Design review of a nanobody against a CBS domain-containing protein

The site on this CBS domain-containing protein posed a problem of mixed chemistry. Formed mostly from loops, it set acidic and basic side chains beside nonpolar patches and exposed backbone, so a binder had to cover the greasy surfaces without leaving polar groups stranded. All structures and binding outcomes here, however reasonable they look, were computed rather than measured.

The target sequence was: MHSLKVKDYMTLQAVTFNKDMSLTAALDKVMQSVTLGGPVIDENEKVVGYLSEQDLLDELVKASYHCHDTHTVEECMHDDVLSVSPDMSIIELADMMKIGKPKMYPVVDDKEKLVGMITRRDVLRAIGKSLNECFQHPV

The starting nanobody was: EVQLVESGGGLVQPGGSLTLSCAASGFTFSIAIMAWYRQAPGKKRELVAIILDSGTTDYMDSVKGRFTISRDNAKNSVYLQMNSLRAEDTAVYYCAALPGMSPYWSWGQGTLVTVSS

Here is the predicted structure of the unmutated complex.
């Protein structure tokens, strides 16, 4: 049946940051990850912001020209994050990931605690699994 | 530069109606996710309504059936029709857009809605 939920397909392996982290440390984490940006979490794993690849690029280029200390993540992050529920339908989420829209969203529970990330690739995996089941039992 | 300009706020009696408007520029409006948020004094900003380019909408529970979000891509505008207003709807209402590829909002300056006898 039509029971594709975010929680069943989300990943826990996306990059995360802490507010006190330097941007160079954030870059190191990004370089070890398959994602290019990600949520900023506090000590209770609540989402408190988002740091994009563009934010990192802009600030780190400036730091390289001047050989200065970088800012912290908190100084450069965006604190108004659109997150999705673990109980959200994959089909509903797909509309939020069409061209020109974000290709990943933090997944948070009702206390704003980060429980995963859901990517466009995860959504495609879920839909693909559903289609394979349909084709194997066409009636 | 992303610009979002809200209008239509004001003072209204309980049970009354208002229409908020938001004029947008500086991004490709026709494909962007748009939303209305509100912030009452002493509270954090909360999502009121969201609309996708497909026309798909969703609402916070307390406004379902009373508020309607809509968009007009020809005018680069998003609207919030607010009916059956209650005192708890008193807040500054913000237009919000996701103009890019990252999941964080760009904001307007807000428009005040006061629901009072």
């Amino acid at each position: 049946m039509h029971s594709l939920k975010v929680k069943d397909y989300m990943t826990l392996q996306a990059v995360t940051f802490n507010k006190d982290m330097s941007l160079t440390a954030a870059l190191d984490k990004v370089m070890q990850s398959v994602t290019l940006g990600g949520p900023v979490i506090d000590e209770n794993e609540k989402v408190v912001g988002y740091l994009s690849e563009q934010d990192l690029l802009d600030e780190l280029v400036k730091a390289s020209y001047h050989c200065h200390d970088t800012h912290t993540v908190e100084e450069c992050m965006h604190d108004d994050v659109l997150s999705v529920s673990p109980d959200m339908s994959i089909i509903e989420l797909a509309d939020m990931m069409k061209i020109g829209k974000p290709k990943m969203y933090p997944v948070v529970d009702d206390k704003e605690k980060l429980v995963g990330m859901i990517t466009r690739r995860d959504v495609l995996r879920a839909i693909g699994k559903s289609l394979n089941e349909c084709f194997q039992h066409p009636v | 530069e992303v610009q979002l300009v809200e209008s239509g706020g004001g003072l209204v009696q309980p049970g009354g109606s208002l229409t908020l408007s938001c004029a947008a520029s500086g991004f490709t409006f026709s494909i962007a996710i748009m939303a209305w948020y509100r912030q009452a004094p002493g509270k954090k900003r909360e999502l009121v309504a969201i609309i996708l380019d497909s026309g798909t909408t969703d609402y916070m529970d307390s406004v379902k059936g009373r508020f309607t979000i809509s968009r007009d891509n020809a005018k680069n505008s998003v609207y919030l029709q607010m009916n059956s207003l209650r005192a708890e709807d008193t807040a500054v209402y913000y237009c919000a857009a996701l103009p890019g590829m990252s999941p964080y909002w760009s904001w307007g300056q807000g428009t005040l809605v006061t629901v009072s006898s």

Residues were numbered sequentially along each chain, without an antibody scheme. In the starting design, which served as the first lead, CDR1 and CDR2 met the target around Met96 and Lys101, while CDR3 ran alongside the target's stretch from His78 to Leu82.

Round 1 paired p.Leu98Val with p.Pro103Trp in CDR3, and the change seemed to hurt predicted binding badly. Binder Leu98 had rested against target Leu82 and Pro102. Binder Pro103 had nestled among target Tyr50, Pro102, Tyr105 and Pro106, with a backbone hydrogen bond to Leu82. The variant could not be placed reliably on the target. Tryptophan may have been too bulky, but this round could not separate the swaps, and neither was kept.

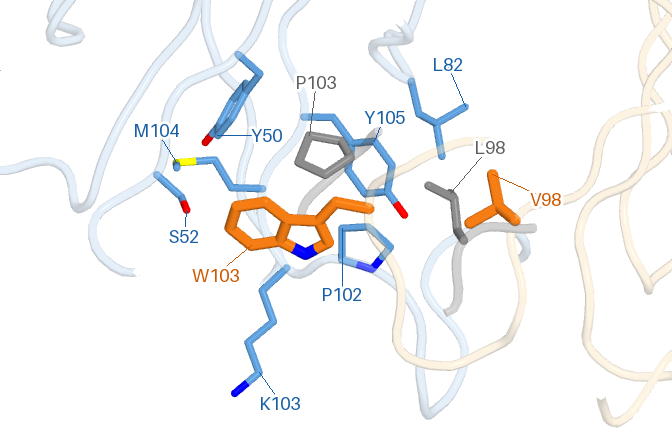
The p.Leu98Val and p.Pro103Trp swaps near target Tyr50, Leu82 and Pro102, with old side chains gray, new ones orange and target residues blue. In every panel, a dashed line is a polar contact in that particular model; the text follows the consensus of the predictions, so the two can differ.

In round 2, p.Asp53Glu probably left the binder holding less tightly, according to the prediction. Asp53 in CDR2 had formed a salt bridge with target Lys101, and the variant had no dependable bound structure. Glutamate kept the charge but added a methylene, which suggested that the carboxylate's reach mattered. Aspartate stayed.

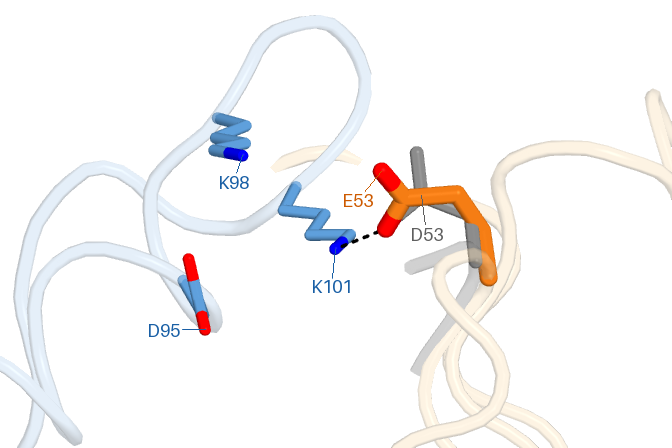
The p.Asp53Glu swap with target Asp95, Lys98 and Lys101.

Round 3 introduced p.Tyr104Thr, which made the modelled nanobody bind better. Tyr104 in CDR3 had touched target Tyr50 and His78 and hydrogen-bonded to the histidine. Threonine touched both without that bond, so the contacts alone did not explain the gain. A compact, beta-branched residue may have suited the loop better. This variant became the current lead.

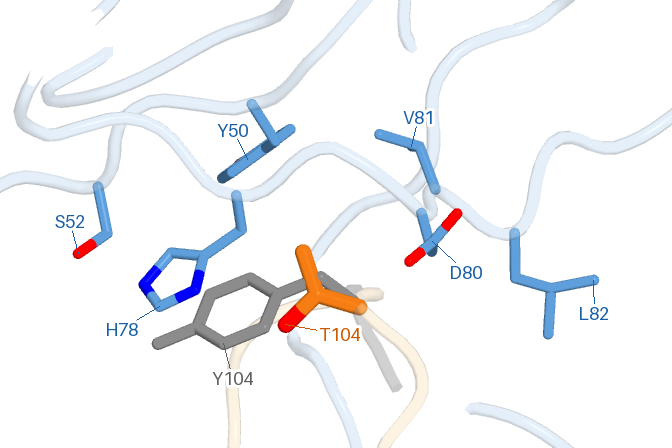
The p.Tyr104Thr swap beside target Tyr50, His78 and Asp80.

The computed consequence of p.Pro103Tyr in round 4 was greatly weakened binding. The binder's proline had fitted among the target's tyrosine and proline rings, whereas the variant found no convincing placement. A large aromatic group plausibly crowded that space while removing proline's restraint on the backbone. The swap was dropped.

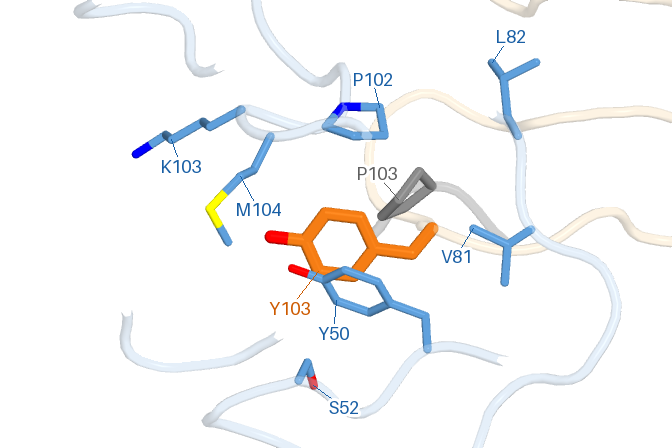
The p.Pro103Tyr swap near target Tyr50, Leu82 and Pro102.

When p.Pro103Glu was introduced in round 5, the predicted verdict was severe impairment. No trustworthy complex emerged to show what replaced proline's contacts. A carboxylate would probably have been costly to strip of water among the target's largely nonpolar rings, and the current lead stood.

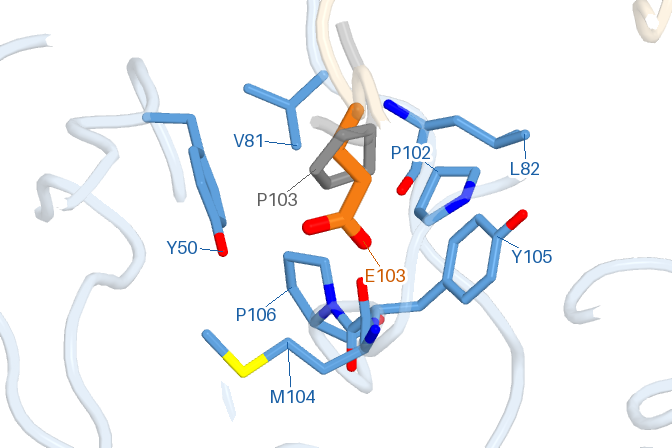
The p.Pro103Glu variant laid onto the earlier design's pose, with target Tyr50, Tyr105 and Pro106.

Round 6 changed the binder by p.Pro103Met, and what followed was a large loss of expected binding. The variant's position on the target was again uncertain, and it was set aside. Since a flexible nonpolar side chain could not stand in either, proline's compact shape seemed important, perhaps along with its ability to hold the backbone ready for target Leu82.

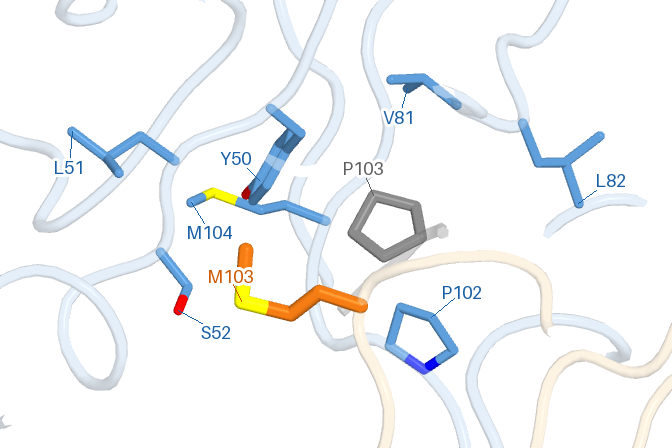
The p.Pro103Met variant overlaid on the earlier design's pose, near target Tyr50, Leu82 and Met104.

In round 7, the p.Ile31Thr swap seemed to help modelled binding. Ile31 in CDR1 had leaned on target Gly100 and made a backbone hydrogen bond to target Lys101. Threonine preserved the bond and touched target Ile99 instead of Gly100. A smaller, more polar side chain may have sat more comfortably against this loop. It was carried forward alongside Thr104.

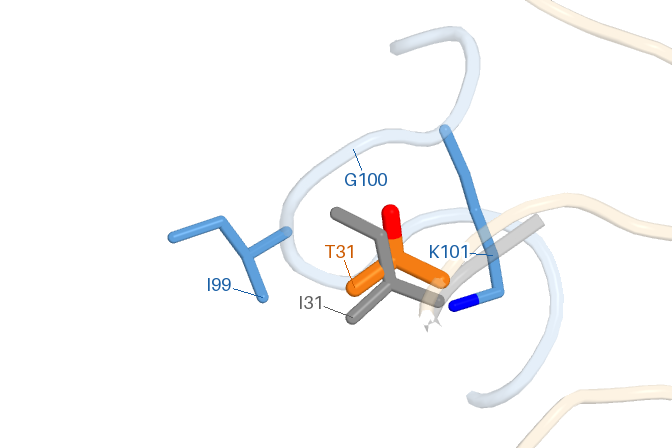
The p.Ile31Thr swap beside target Ile99, Gly100 and Lys101.

Round 8's p.Asp53Asn was predicted to leave the binder gripping far less tightly. The amide roughly matched aspartate in size but could not reproduce its salt bridge to target Lys101, and the bound arrangement was unresolved. That pointed to a need for the charge itself, and the swap was discarded.

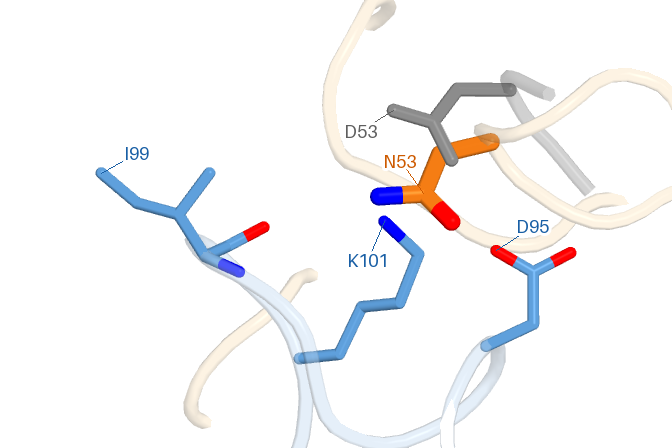
The p.Asp53Asn variant laid onto the earlier design's pose, with target Asp95, Ile99 and Lys101.

In round 9, p.Trp105Lys made the nanobody bind much worse in the computation. Trp105 in CDR3 had covered target Asp80 and Leu82 while pairing backbone to backbone with Asp80. The lysine variant yielded no reliable complex. Any attraction to the aspartate apparently could not replace the broad face of the indole, so tryptophan remained.

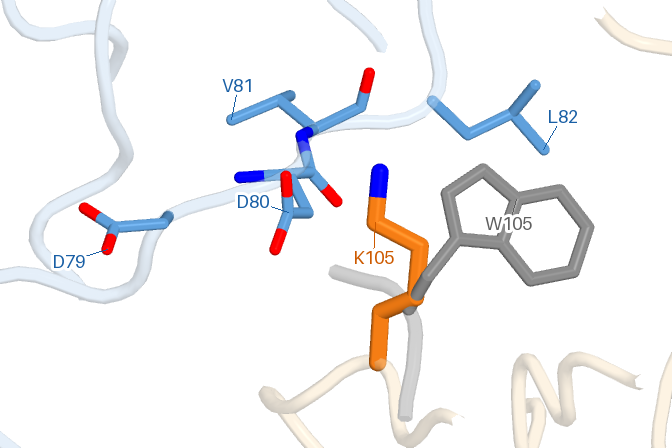
The p.Trp105Lys variant superimposed on the earlier design's pose, beside target Asp79, Asp80 and Leu82.

The expected consequence of p.Thr31Tyr in round 10 was weaker binding. Tyrosine retained threonine's contact with target Ile99 and the backbone bond to Lys101, and also reached Gly100. Elsewhere, however, binder Thr56 lost a hydrogen bond to target Asp95. The ring may have shifted how the neighbouring CDR2 met the target. The current lead kept Thr31.

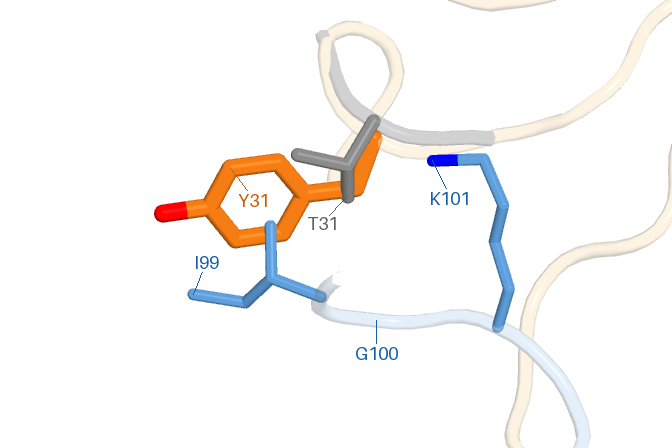
The p.Thr31Tyr swap with target Ile99, Gly100 and Lys101.

With p.Thr104His in round 11, the computed verdict was impairment. Threonine had touched target Tyr50 and His78, but histidine met only His78, and binder Thr31 also lost touch with target Ile99. Both rings examined at this position had now ranked below threonine, consistent with a preference for something small. Histidine was not retained.

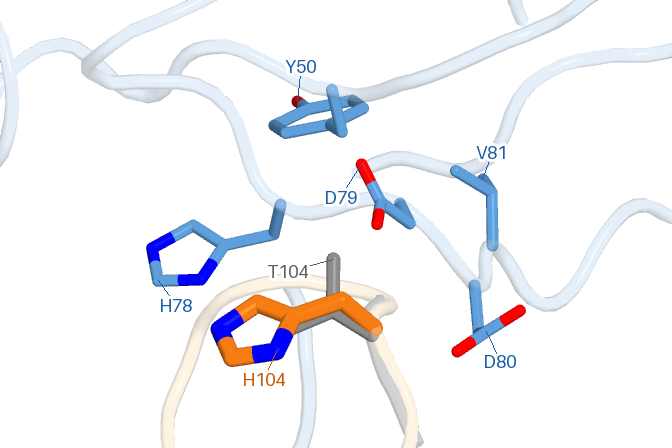
The p.Thr104His swap near target Tyr50, His78 and Asp80.

Round 12 altered the binder by p.Asp53Thr, and a steep fall in predicted binding followed. Threonine had no charge to offer target Lys101, and the variant could not be positioned with any certainty. Both neutral replacements had cost more than glutamate, suggesting that charge came first and length second. Asp53 was kept.

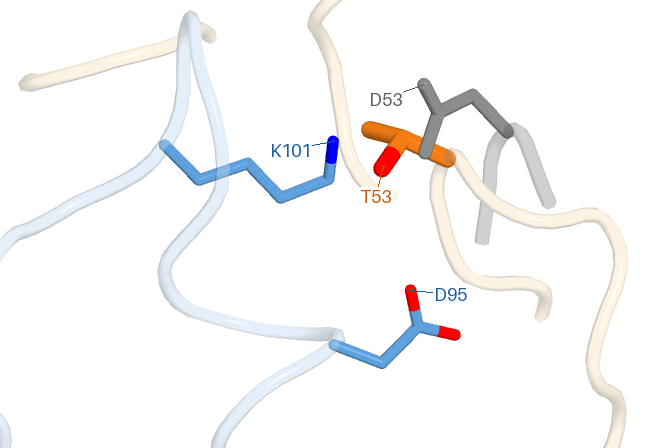
The p.Asp53Thr variant overlaid on the earlier design's pose, with target Asp95 and Lys101.

Round 13 combined p.Met101Leu and p.Ser102Ile in CDR3, and the pair seemed to help computed binding. Binder Leu101 lay against target Gly100 and Lys101, as methionine had. Binder Ser102 had touched only target Tyr50, whereas isoleucine also reached Ser52 and His78. Wider nonpolar coverage was a plausible cause, but neither swap was tested alone, so the credit belonged to the pair. Both entered the current lead.

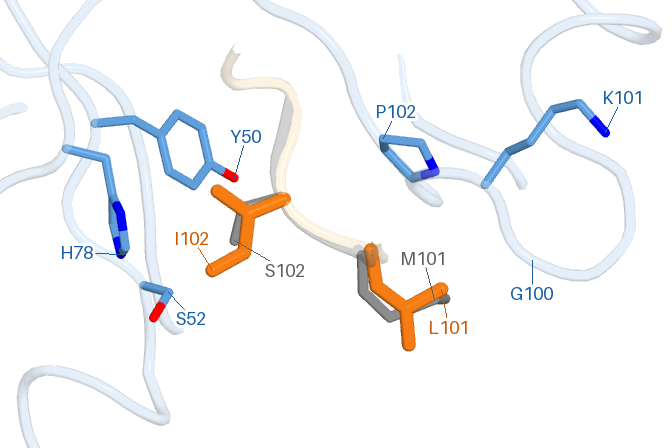
The p.Met101Leu and p.Ser102Ile swaps among target Tyr50, Ser52, His78, Gly100 and Lys101.

In round 14, p.Leu98Val on its own probably left the modelled binder holding more tightly. Valine kept leucine's contact with target Pro102 and gave up Leu82, while binder Thr104 gained a contact with target Asp80. The shorter side chain may have let CDR3 settle differently, and it was carried forward. The result also implicated tryptophan in round 1, although the surrounding sequence had since changed.

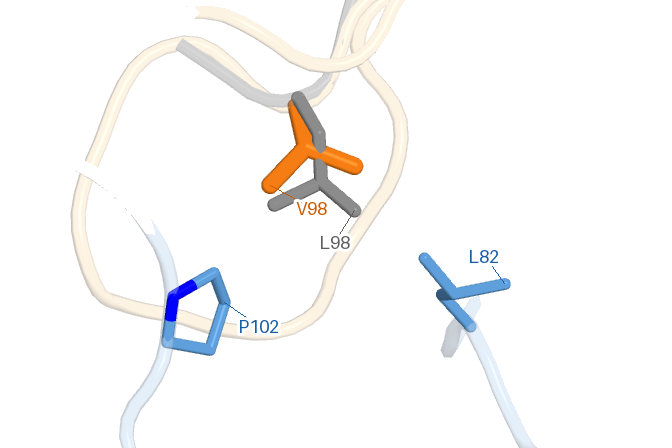
The p.Leu98Val swap beside target Leu82 and Pro102.

Round 15 brought p.Val98Gly, which made predicted binding far worse. Glycine had no side chain to take valine's place against target Pro102, and no credible bound structure resulted. Lost packing and a floppier base for CDR3 could each have contributed. Valine stayed.

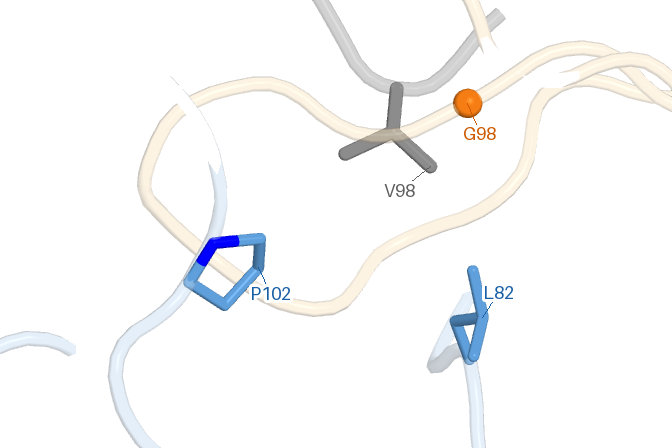
The p.Val98Gly swap beside target Leu82 and Pro102.

The best design overall came from round 14 and carried p.Ile31Thr, p.Leu98Val, p.Met101Leu, p.Ser102Ile and p.Tyr104Thr. It ranked far above the start in predicted binding, and its interface was modelled with confidence.

Its sequence was: EVQLVESGGGLVQPGGSLTLSCAASGFTFSTAIMAWYRQAPGKKRELVAIILDSGTTDYMDSVKGRFTISRDNAKNSVYLQMNSLRAEDTAVYYCAAVPGLIPTWSWGQGTLVTVSS

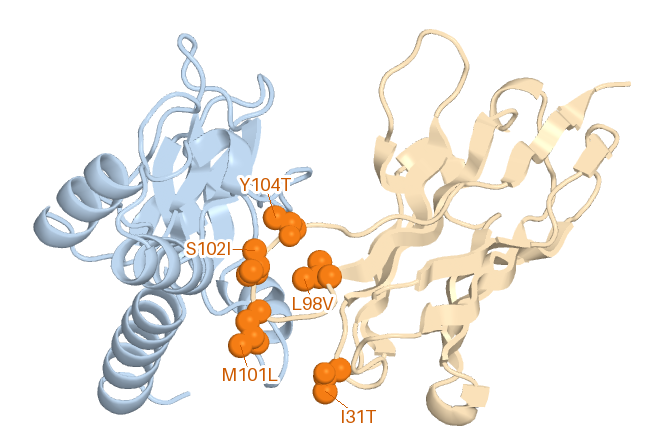
The whole final complex, with the target pale blue, the binder pale orange and the side chains that differ from the start as orange spheres.

Taken together, the predictions favored a binder anchored by Asp53, Pro103 and Trp105: a short acid for target Lys101, a compact, rigid residue beside target Tyr50 and Pro102, and a broad aromatic over target Asp80 and Leu82. Other modelled contacts went untested. Binder Ile33 and Leu52 covered target Met96, binder Ser54 and Thr56 hydrogen-bonded to target Asp95, and the framework's Lys44 and Trp107 engaged target Glu112 and Asp80, respectively.

Around those anchors, the predictions favored modest, branched side chains on the binder: threonine at 31 and 104, valine at 98, and leucine at 101 together with isoleucine at 102. They argued against rings at 31 and 104, a longer or neutral residue at 53, glycine at 98, lysine at 105, and trading the proline at 103 for anything larger or charged.